# Exploring a nanobody interface with phosphohistidine phosphatase

The target is a phosphohistidine phosphatase from Gammaproteobacteria.

Target sequence: MKNLTLIRHAEAQPQQFFESDRDRGLTQRGLYQIEVIASQLKEKKCLPDYLLCSPAERTLQTAQLICKRLKINPKLINLNPILYSGDTEDIIKLISSLNLSLHTFIIGHNPTLSCLAQKLCPMTQSIILPTAGVISLYFDITNWDNLLTKHGRLLFFIEPGHE

Starting nanobody, numbered sequentially along the chain: QVQLQESGGGLVQAGGSLRLSCTASGRTDDISNMGWFRQAPGKEREFVATVSVYYGITDYADSVKGRFTISRDNAKNTVYLQMNSLKPEDTAVYYCAALVAEYMTLPPPNQYWGQGTQVTVSS

Co-folded model of the target and the binder:
Amino acid sequence: MKNLTLIRHAEAQPQQFFESDRDRGLTQRGLYQIEVIASQLKEKKCLPDYLLCSPAERTLQTAQLICKRLKINPKLINLNPILYSGDTEDIIKLISSLNLSLHTFIIGHNPTLSCLAQKLCPMTQSIILPTAGVISLYFDITNWDNLLTKHGRLLFFIEPGHE
Amino acid sequence: QVQLQESGGGLVQAGGSLRLSCTASGRTDDISNMGWFRQAPGKEREFVATVSVYYGITDYADSVKGRFTISRDNAKNTVYLQMNSLKPEDTAVYYCAALVAEYMTLPPPNQYWGQGTQVTVSS
Repeated sequence: MKNLTLIRHAEAQPQQFFESDRDRGLTQRGLYQIEVIASQLKEKKCLPDYLLCSPAERTLQTAQLICKRLKINPKLINLNPILYSGDTEDIIKLISSLNLSLHTFIIGHNPTLSCLAQKLCPMTQSIILPTAGVISLYFDITNWDNLLTKHGRLLFFIEPGHE
Repeated sequence: QVQLQESGGGLVQAGGSLRLSCTASGRTDDISNMGWFRQAPGKEREFVATVSVYYGITDYADSVKGRFTISRDNAKNTVYLQMNSLKPEDTAVYYCAALVAEYMTLPPPNQYWGQGTQVTVSS
């Protein structure tokens, strides 16, 4: 039994003059979005035993705030550049090498995360993650090497509200 | 870096029991999972059992469910595999493994392996 939870970073500031894309931080609305999804993840008892995060500031801030709310030590966040610059095949290879993990969180970017979710769960209607959107998938496999041998089943999809 | 040292392997008759242990040293604070794999001669290494360090959640390969139990010491640096009702098909080298979260990890991910311990089940 394996679980994969994909989280798109919360709403980020527009790129400032002379600022690199990688350094864009979260908005106040983005911070609120994280409060909403973290509360729902806690209520669902949705906890990772491994956490992969893109090194971009907006994804790191998202991961750190989720860890704070779920009481996960943020020093255990595993930053991986593949989540910033890789495609779905690169991310699948990364997941497939985490054989001991039972529930992996991935915190990253669109369009790649939405495309990945759609590839892993092709029987579900079109999957598009909003900012701070969460999709959690279940796989009837014992080893991540077998990730593509069975379709994932949708456990839940969280879209943070406005406010 | 994480170092893993297995012990407890040996020769046992079918229906018997063994207990494997694995002690981690080095950067153990970042270990997220520990577990066991096995490799029989001429076969690929296969998953046996895992335990999440943070939550204590366990899972097993179907071939060992109900016979093997993975557990972890309260000191959190040692994992055990209690193997009961052993069958000749359980004969393999058993490897301890640890999954580590590391900043700026590039593929392959941070999974560390022990040297392995032989388990032989005679019929």

All structures and binding changes here are computed predictions, unconfirmed by measurement.

## 1. Y55H+E102P

Problem: What happens with histidine at CDR2 position 55 and proline at CDR3 position 102?

Solution: Predicted binding is reduced. Originally, Tyr55 rests against target Leu47 and hydrogen-bonds to the backbone of target Pro48, while Glu102 grazes target Asn78 and Leu79. The variant cannot be placed reliably, and neither swap can be blamed alone.

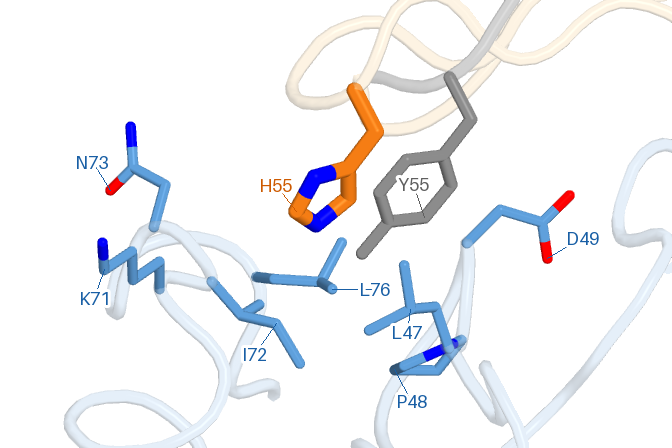
Y55H near target Leu47 and Pro48, with the old side chain gray, the new one orange and target residues blue. The close-ups each come from a single predicted structure, whose polar contacts are dashed; the discussion ignores those that don't recur across predictions.

## 2. P107G

Problem: How does glycine compare with proline at CDR3 position 107?

Solution: Predicted binding is greatly improved, and this becomes the working design. Pro107 had no stable contact, whereas the Gly107 backbone hydrogen-bonds to target Asn80. Binder Thr105 also gains a bond to that asparagine, and target Leu79 gains a backbone pairing with binder Tyr103 and packing from binder Met104. Glycine's flexibility probably lets the loop settle.

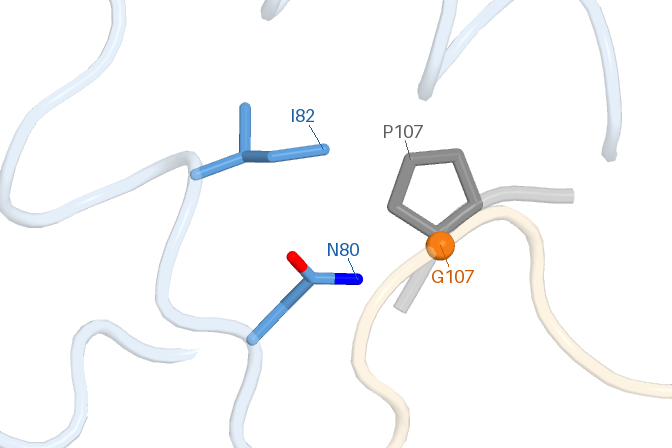
P107G beside target Asn80 and Ile82.

## 3. E102T

Problem: Does threonine suit CDR3 position 102?

Solution: The variant is far inferior by the computed score. Thr102 keeps glutamate's backbone hydrogen bond to target Asn78 and adds another through its side chain. However, binder Tyr103 loses its backbone pairing with target Leu79 and meets target Pro74 and Lys75. That rearrangement may outweigh the extra bond.

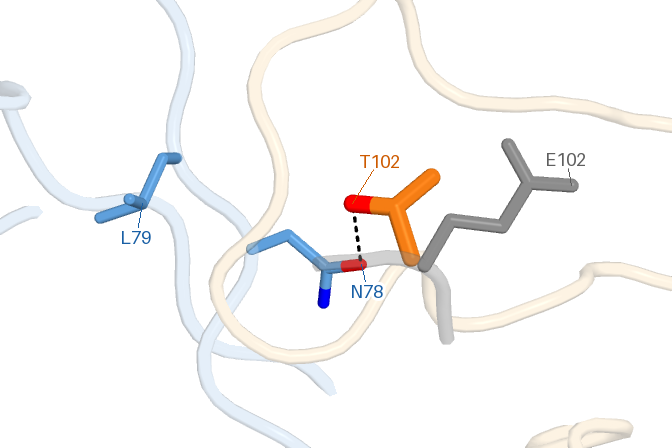
E102T beside target Asn78 and Leu79.

## 4. D30S

Problem: What follows from removing the charge at CDR1 position 30?

Solution: Predicted binding is improved, so the swap is kept. Asp30 formed a salt bridge with target Lys75, and Ser30 has no lasting contact. Binder Asp29 takes over the bridge, while binder Ser32 and Ala101 settle against target Tyr50, suggesting a better-seated loop.

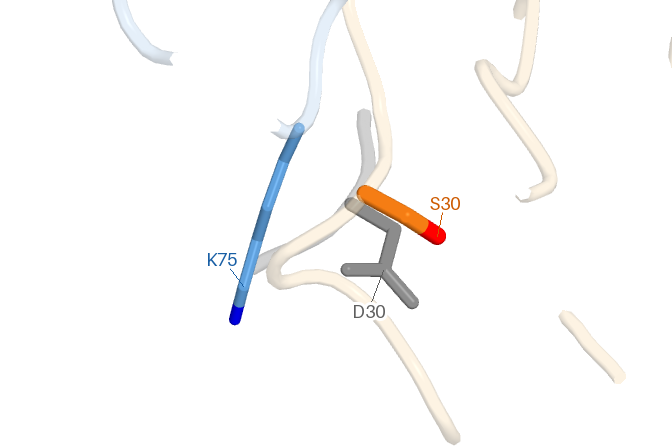
D30S near target Lys75.

## 5. M104L

Problem: What does branched leucine do at CDR3 position 104?

Solution: It reduces predicted binding. Leu104 retains methionine's contact with target Leu79 and adds target Pro81, but binder Thr105 loses a hydrogen bond to target Asn80. The extra packing may not repay that loss.

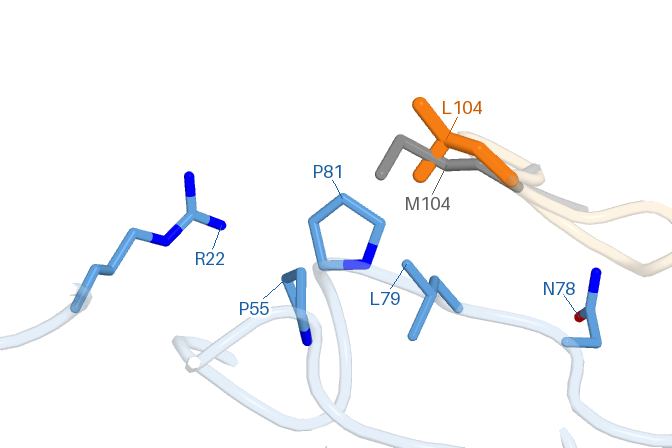
M104L beside target Leu79 and Pro81.

## 6. Y103D

Problem: How does aspartate fare at CDR3 position 103?

Solution: Predicted binding is sharply reduced. Tyr103 lay against target Leu79 and paired with its backbone, and Asp103 does neither. Binder Thr105 also loses its bond to target Asn78. A short, charged side chain is probably a poor partner for leucine.

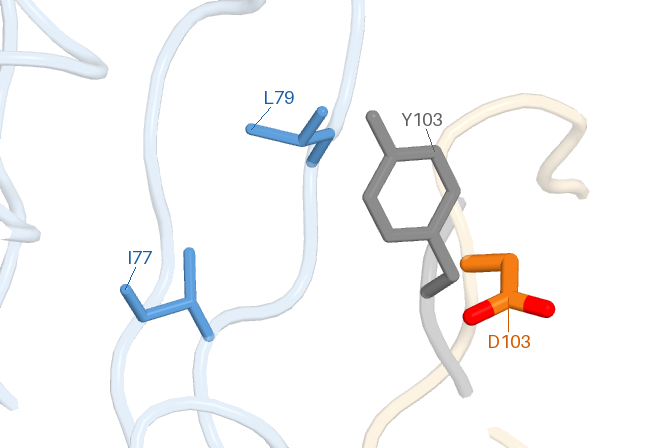
Y103D near target Ile77 and Leu79.

## 7. S32I

Problem: What if CDR1 position 32 carries a larger, nonpolar side chain?

Solution: By the computed score, this variant is far inferior. Ser32 sat against target Tyr50, but the isoleucine version has no dependable modelled arrangement. Crowding is plausible, though no contacts confirm it.

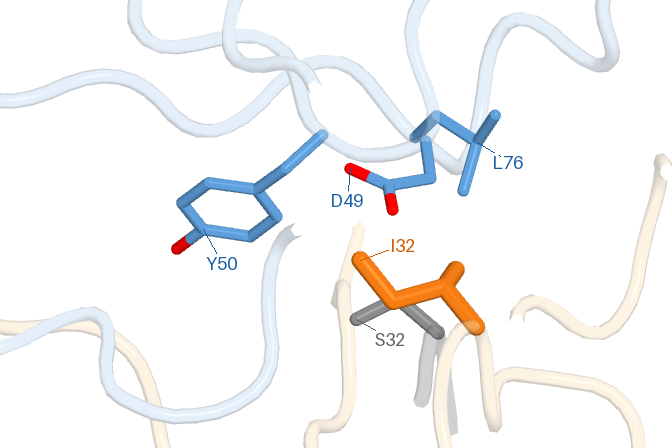
S32I near target Asp49, Tyr50 and Leu76.

## 8. M104L+L106I

Problem: What comes of reshaping two hydrophobic CDR3 residues together?

Solution: Predicted binding is greatly reduced. Position 104 keeps target Leu79, adding contact with target Leu60 and a backbone pairing with target Ile77. Position 106 keeps target Pro81 and also reaches target Leu79. Binder Thr105 loses hydrogen bonds to target Asn78 and Asn80, suggesting the loop has slipped.

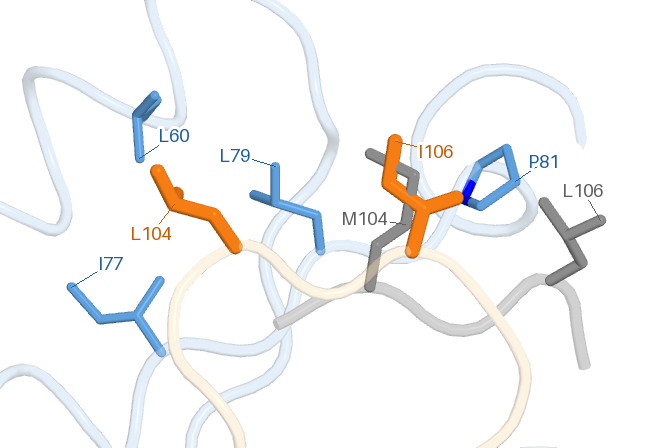
M104L+L106I near target Leu60, Ile77, Leu79 and Pro81, with the old binder overlaid on the new pose.

## 9. D59G+P109D

Problem: What if CDR2 loses an aspartate and CDR3 gains one?

Solution: The pair is far inferior by the computed score. Asp59 bonded to the backbone of target Met1 and leaned on target Leu102, which Gly59 only brushes. Asp109 abandons proline's contacts with target Tyr50, Leu94 and Leu98, a hydrophobic patch unlikely to welcome charge. Either swap could be responsible.

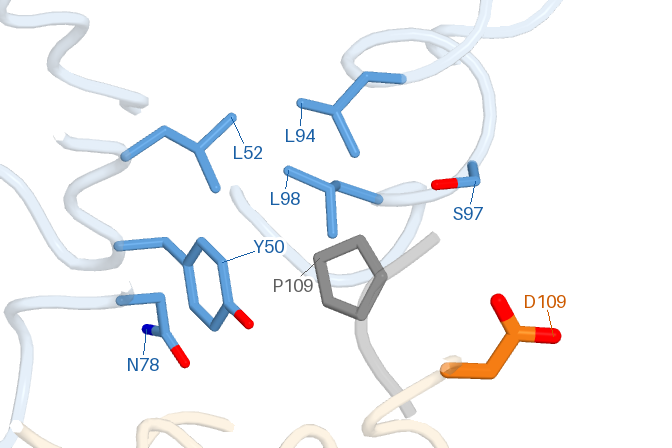
P109D near target Tyr50, Leu94 and Leu98.

## 10. M104F

Problem: Does an aromatic ring suit CDR3 position 104?

Solution: Predicted binding is essentially unchanged, and methionine stays. Like leucine, phenylalanine touches target Pro81 as well as Leu79, but it spares the bond between binder Thr105 and target Asn80. That may explain why it is tolerated, although some packing elsewhere is lost.

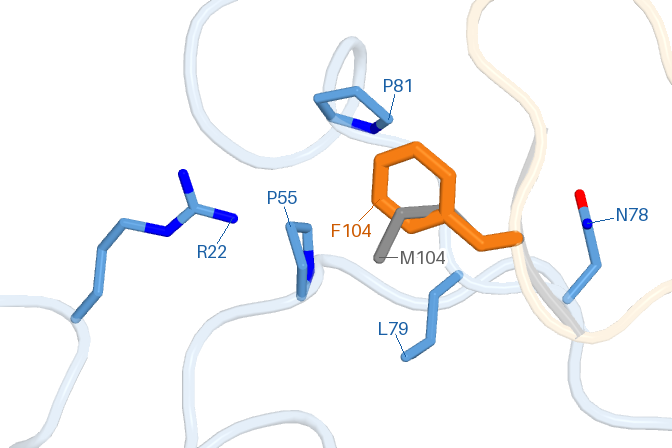
M104F beside target Leu79 and Pro81.

## 11. S52K

Problem: How does lysine fare at CDR2 position 52?

Solution: Predicted binding is strongly reduced. Ser52 only skims target Asp49. Lysine could in principle pair with that acid, but the variant yields no trustworthy pose.

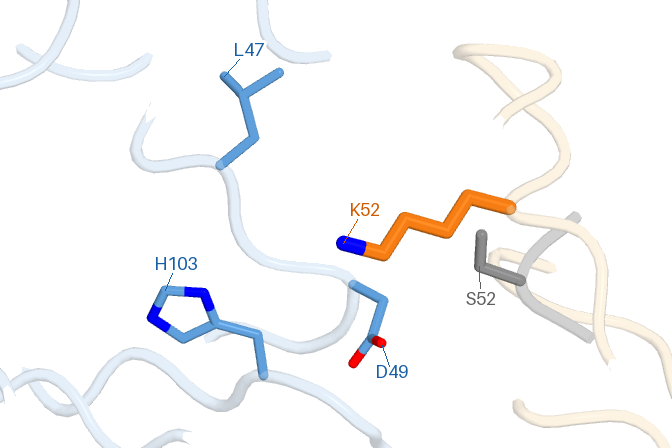
S52K near target Leu47, Asp49 and His103.

## 12. S52R

Problem: What about arginine at the same position?

Solution: This variant is also far inferior by the computed score. Serine's light touch on target Asp49 again gives way to an uncertain placement. Together, the two swaps suggest little room for a long, positive side chain.

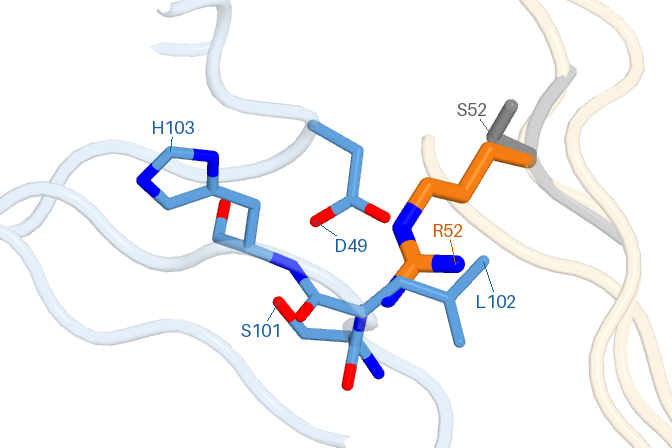
S52R near target Asp49 and His103, with the variant overlaid on the earlier design's pose.

## 13. Y54S+P109L

Problem: What do serine at CDR2 position 54 and leucine at CDR3 position 109 do together?

Solution: They greatly reduce predicted binding. Tyr54 hydrogen-bonded to target Asn73 and touched target Leu76, while Pro109 covered target Tyr50, Leu94 and Leu98. Neither replacement holds a stable contact, and binder Tyr103 loses its backbone pairing with target Leu79. This variant alone cannot separate the two effects.

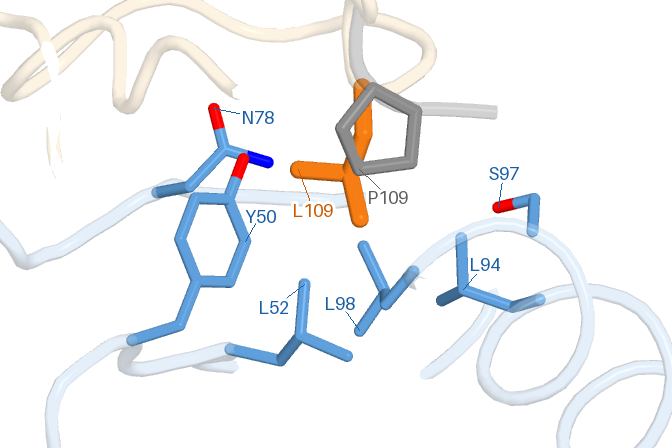
P109L near target Tyr50, Leu94 and Leu98.

## 14. D29E

Problem: Does the length of the acid at CDR1 position 29 matter?

Solution: Predicted binding is about unchanged, so aspartate remains. Its salt bridge with target Lys75 becomes a packing contact with glutamate, suggesting the bridge itself is dispensable.

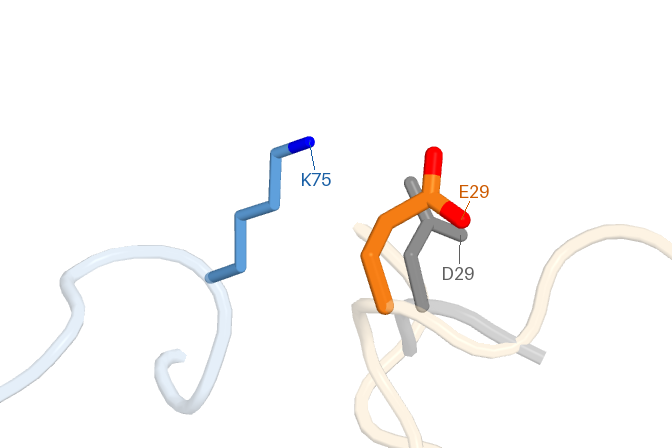
D29E beside target Lys75.

## 15. E102L

Problem: How does leucine compare with glutamate at CDR3 position 102?

Solution: It is far inferior by the computed score. The backbone bond to target Asn78 survives, but the backbone of binder Thr105 lets go of target Asn80. Glutamate may support the loop's shape, though the contacts do not fully explain so large a drop.

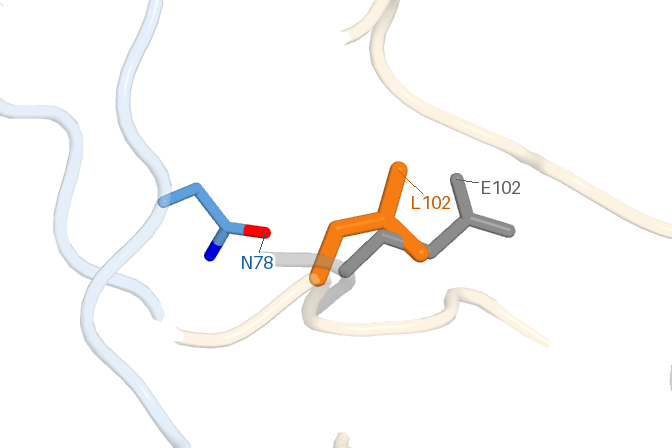
E102L beside target Asn78.

## 16. Y54S+I57R

Problem: What happens in CDR2 when serine at 54 comes with arginine at 57?

Solution: Predicted binding is improved, and both swaps join the working design. Ser54 gives up target Asn73 and only grazes target Leu76. Arg57 keeps isoleucine's packing against target Leu102 and adds hydrogen bonds to target Asn3 and the backbone of target Met1. Its long stem and polar tip plausibly suit this mixed surface, although neither swap is tested alone.

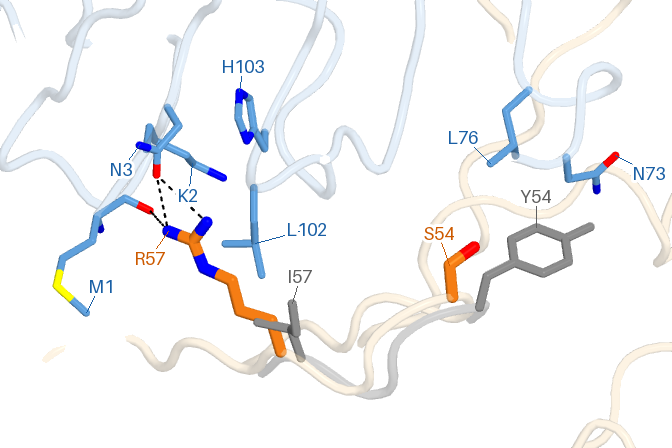
Y54S+I57R near target Met1, Asn3, Asn73, Leu76 and Leu102.

## 17. D59N+E102D

Problem: What do two conservative swaps in CDR2 and CDR3 bring?

Solution: Predicted binding is heavily reduced. Asn59 trades aspartate's bond to target Met1 for one to the backbone of target Thr142, and touches target Leu102. Asp102 loses the backbone bond to target Asn78, while binder Tyr103 leaves target Leu79. A displaced CDR3 may be the cause, but the swaps' shares are unknown.

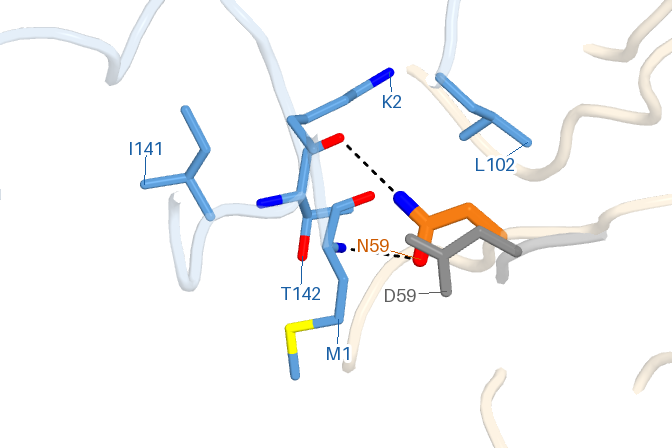
D59N near target Met1, Leu102 and Thr142.

## What this target wants

The best design carries D30S+Y54S+I57R+P107G. Its predicted binding is greatly improved over the start, and its interface is modelled with confidence.

Final sequence: QVQLQESGGGLVQAGGSLRLSCTASGRTDSISNMGWFRQAPGKEREFVATVSVSYGRTDYADSVKGRFTISRDNAKNTVYLQMNSLKPEDTAVYYCAALVAEYMTLGPPNQYWGQGTQVTVSS

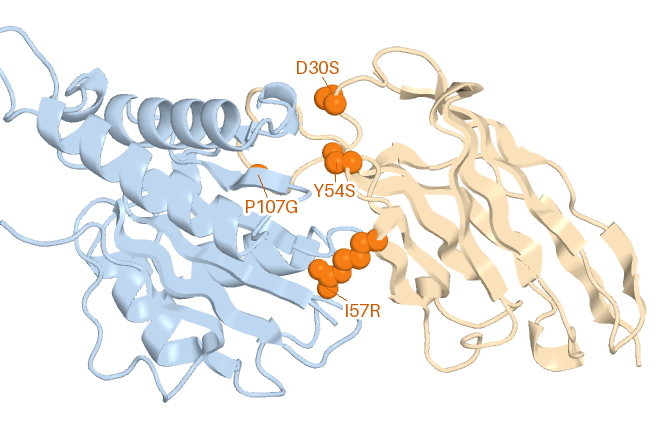
The final complex, with the target pale blue, the binder pale orange and the side chains changed by D30S+Y54S+I57R+P107G as orange spheres.

Above all, the predictions favor a CDR3 aligned along target Asn78, Leu79 and Asn80. On the binder, that means glutamate at 102, tyrosine at 103, methionine or phenylalanine at 104, hydrogen-bonding threonine at 105 and flexible glycine at 107. Binder Pro109 appears to suit the hydrophobic patch of target Tyr50, Leu94 and Leu98, though it is only replaced in paired swaps.

Elsewhere on the binder, they favor small serines at 30, 32 and 52, accept either acid at 29, and prefer Arg57 together with Ser54. Binder Asn33, Thr50 and Leu99 gather around target Leu100, but alternatives there are untested.

The predictions argue against bulk at binder position 32, long positive side chains at 52, aspartate at 103, and extra contacts gained at the cost of CDR3's existing hydrogen bonds.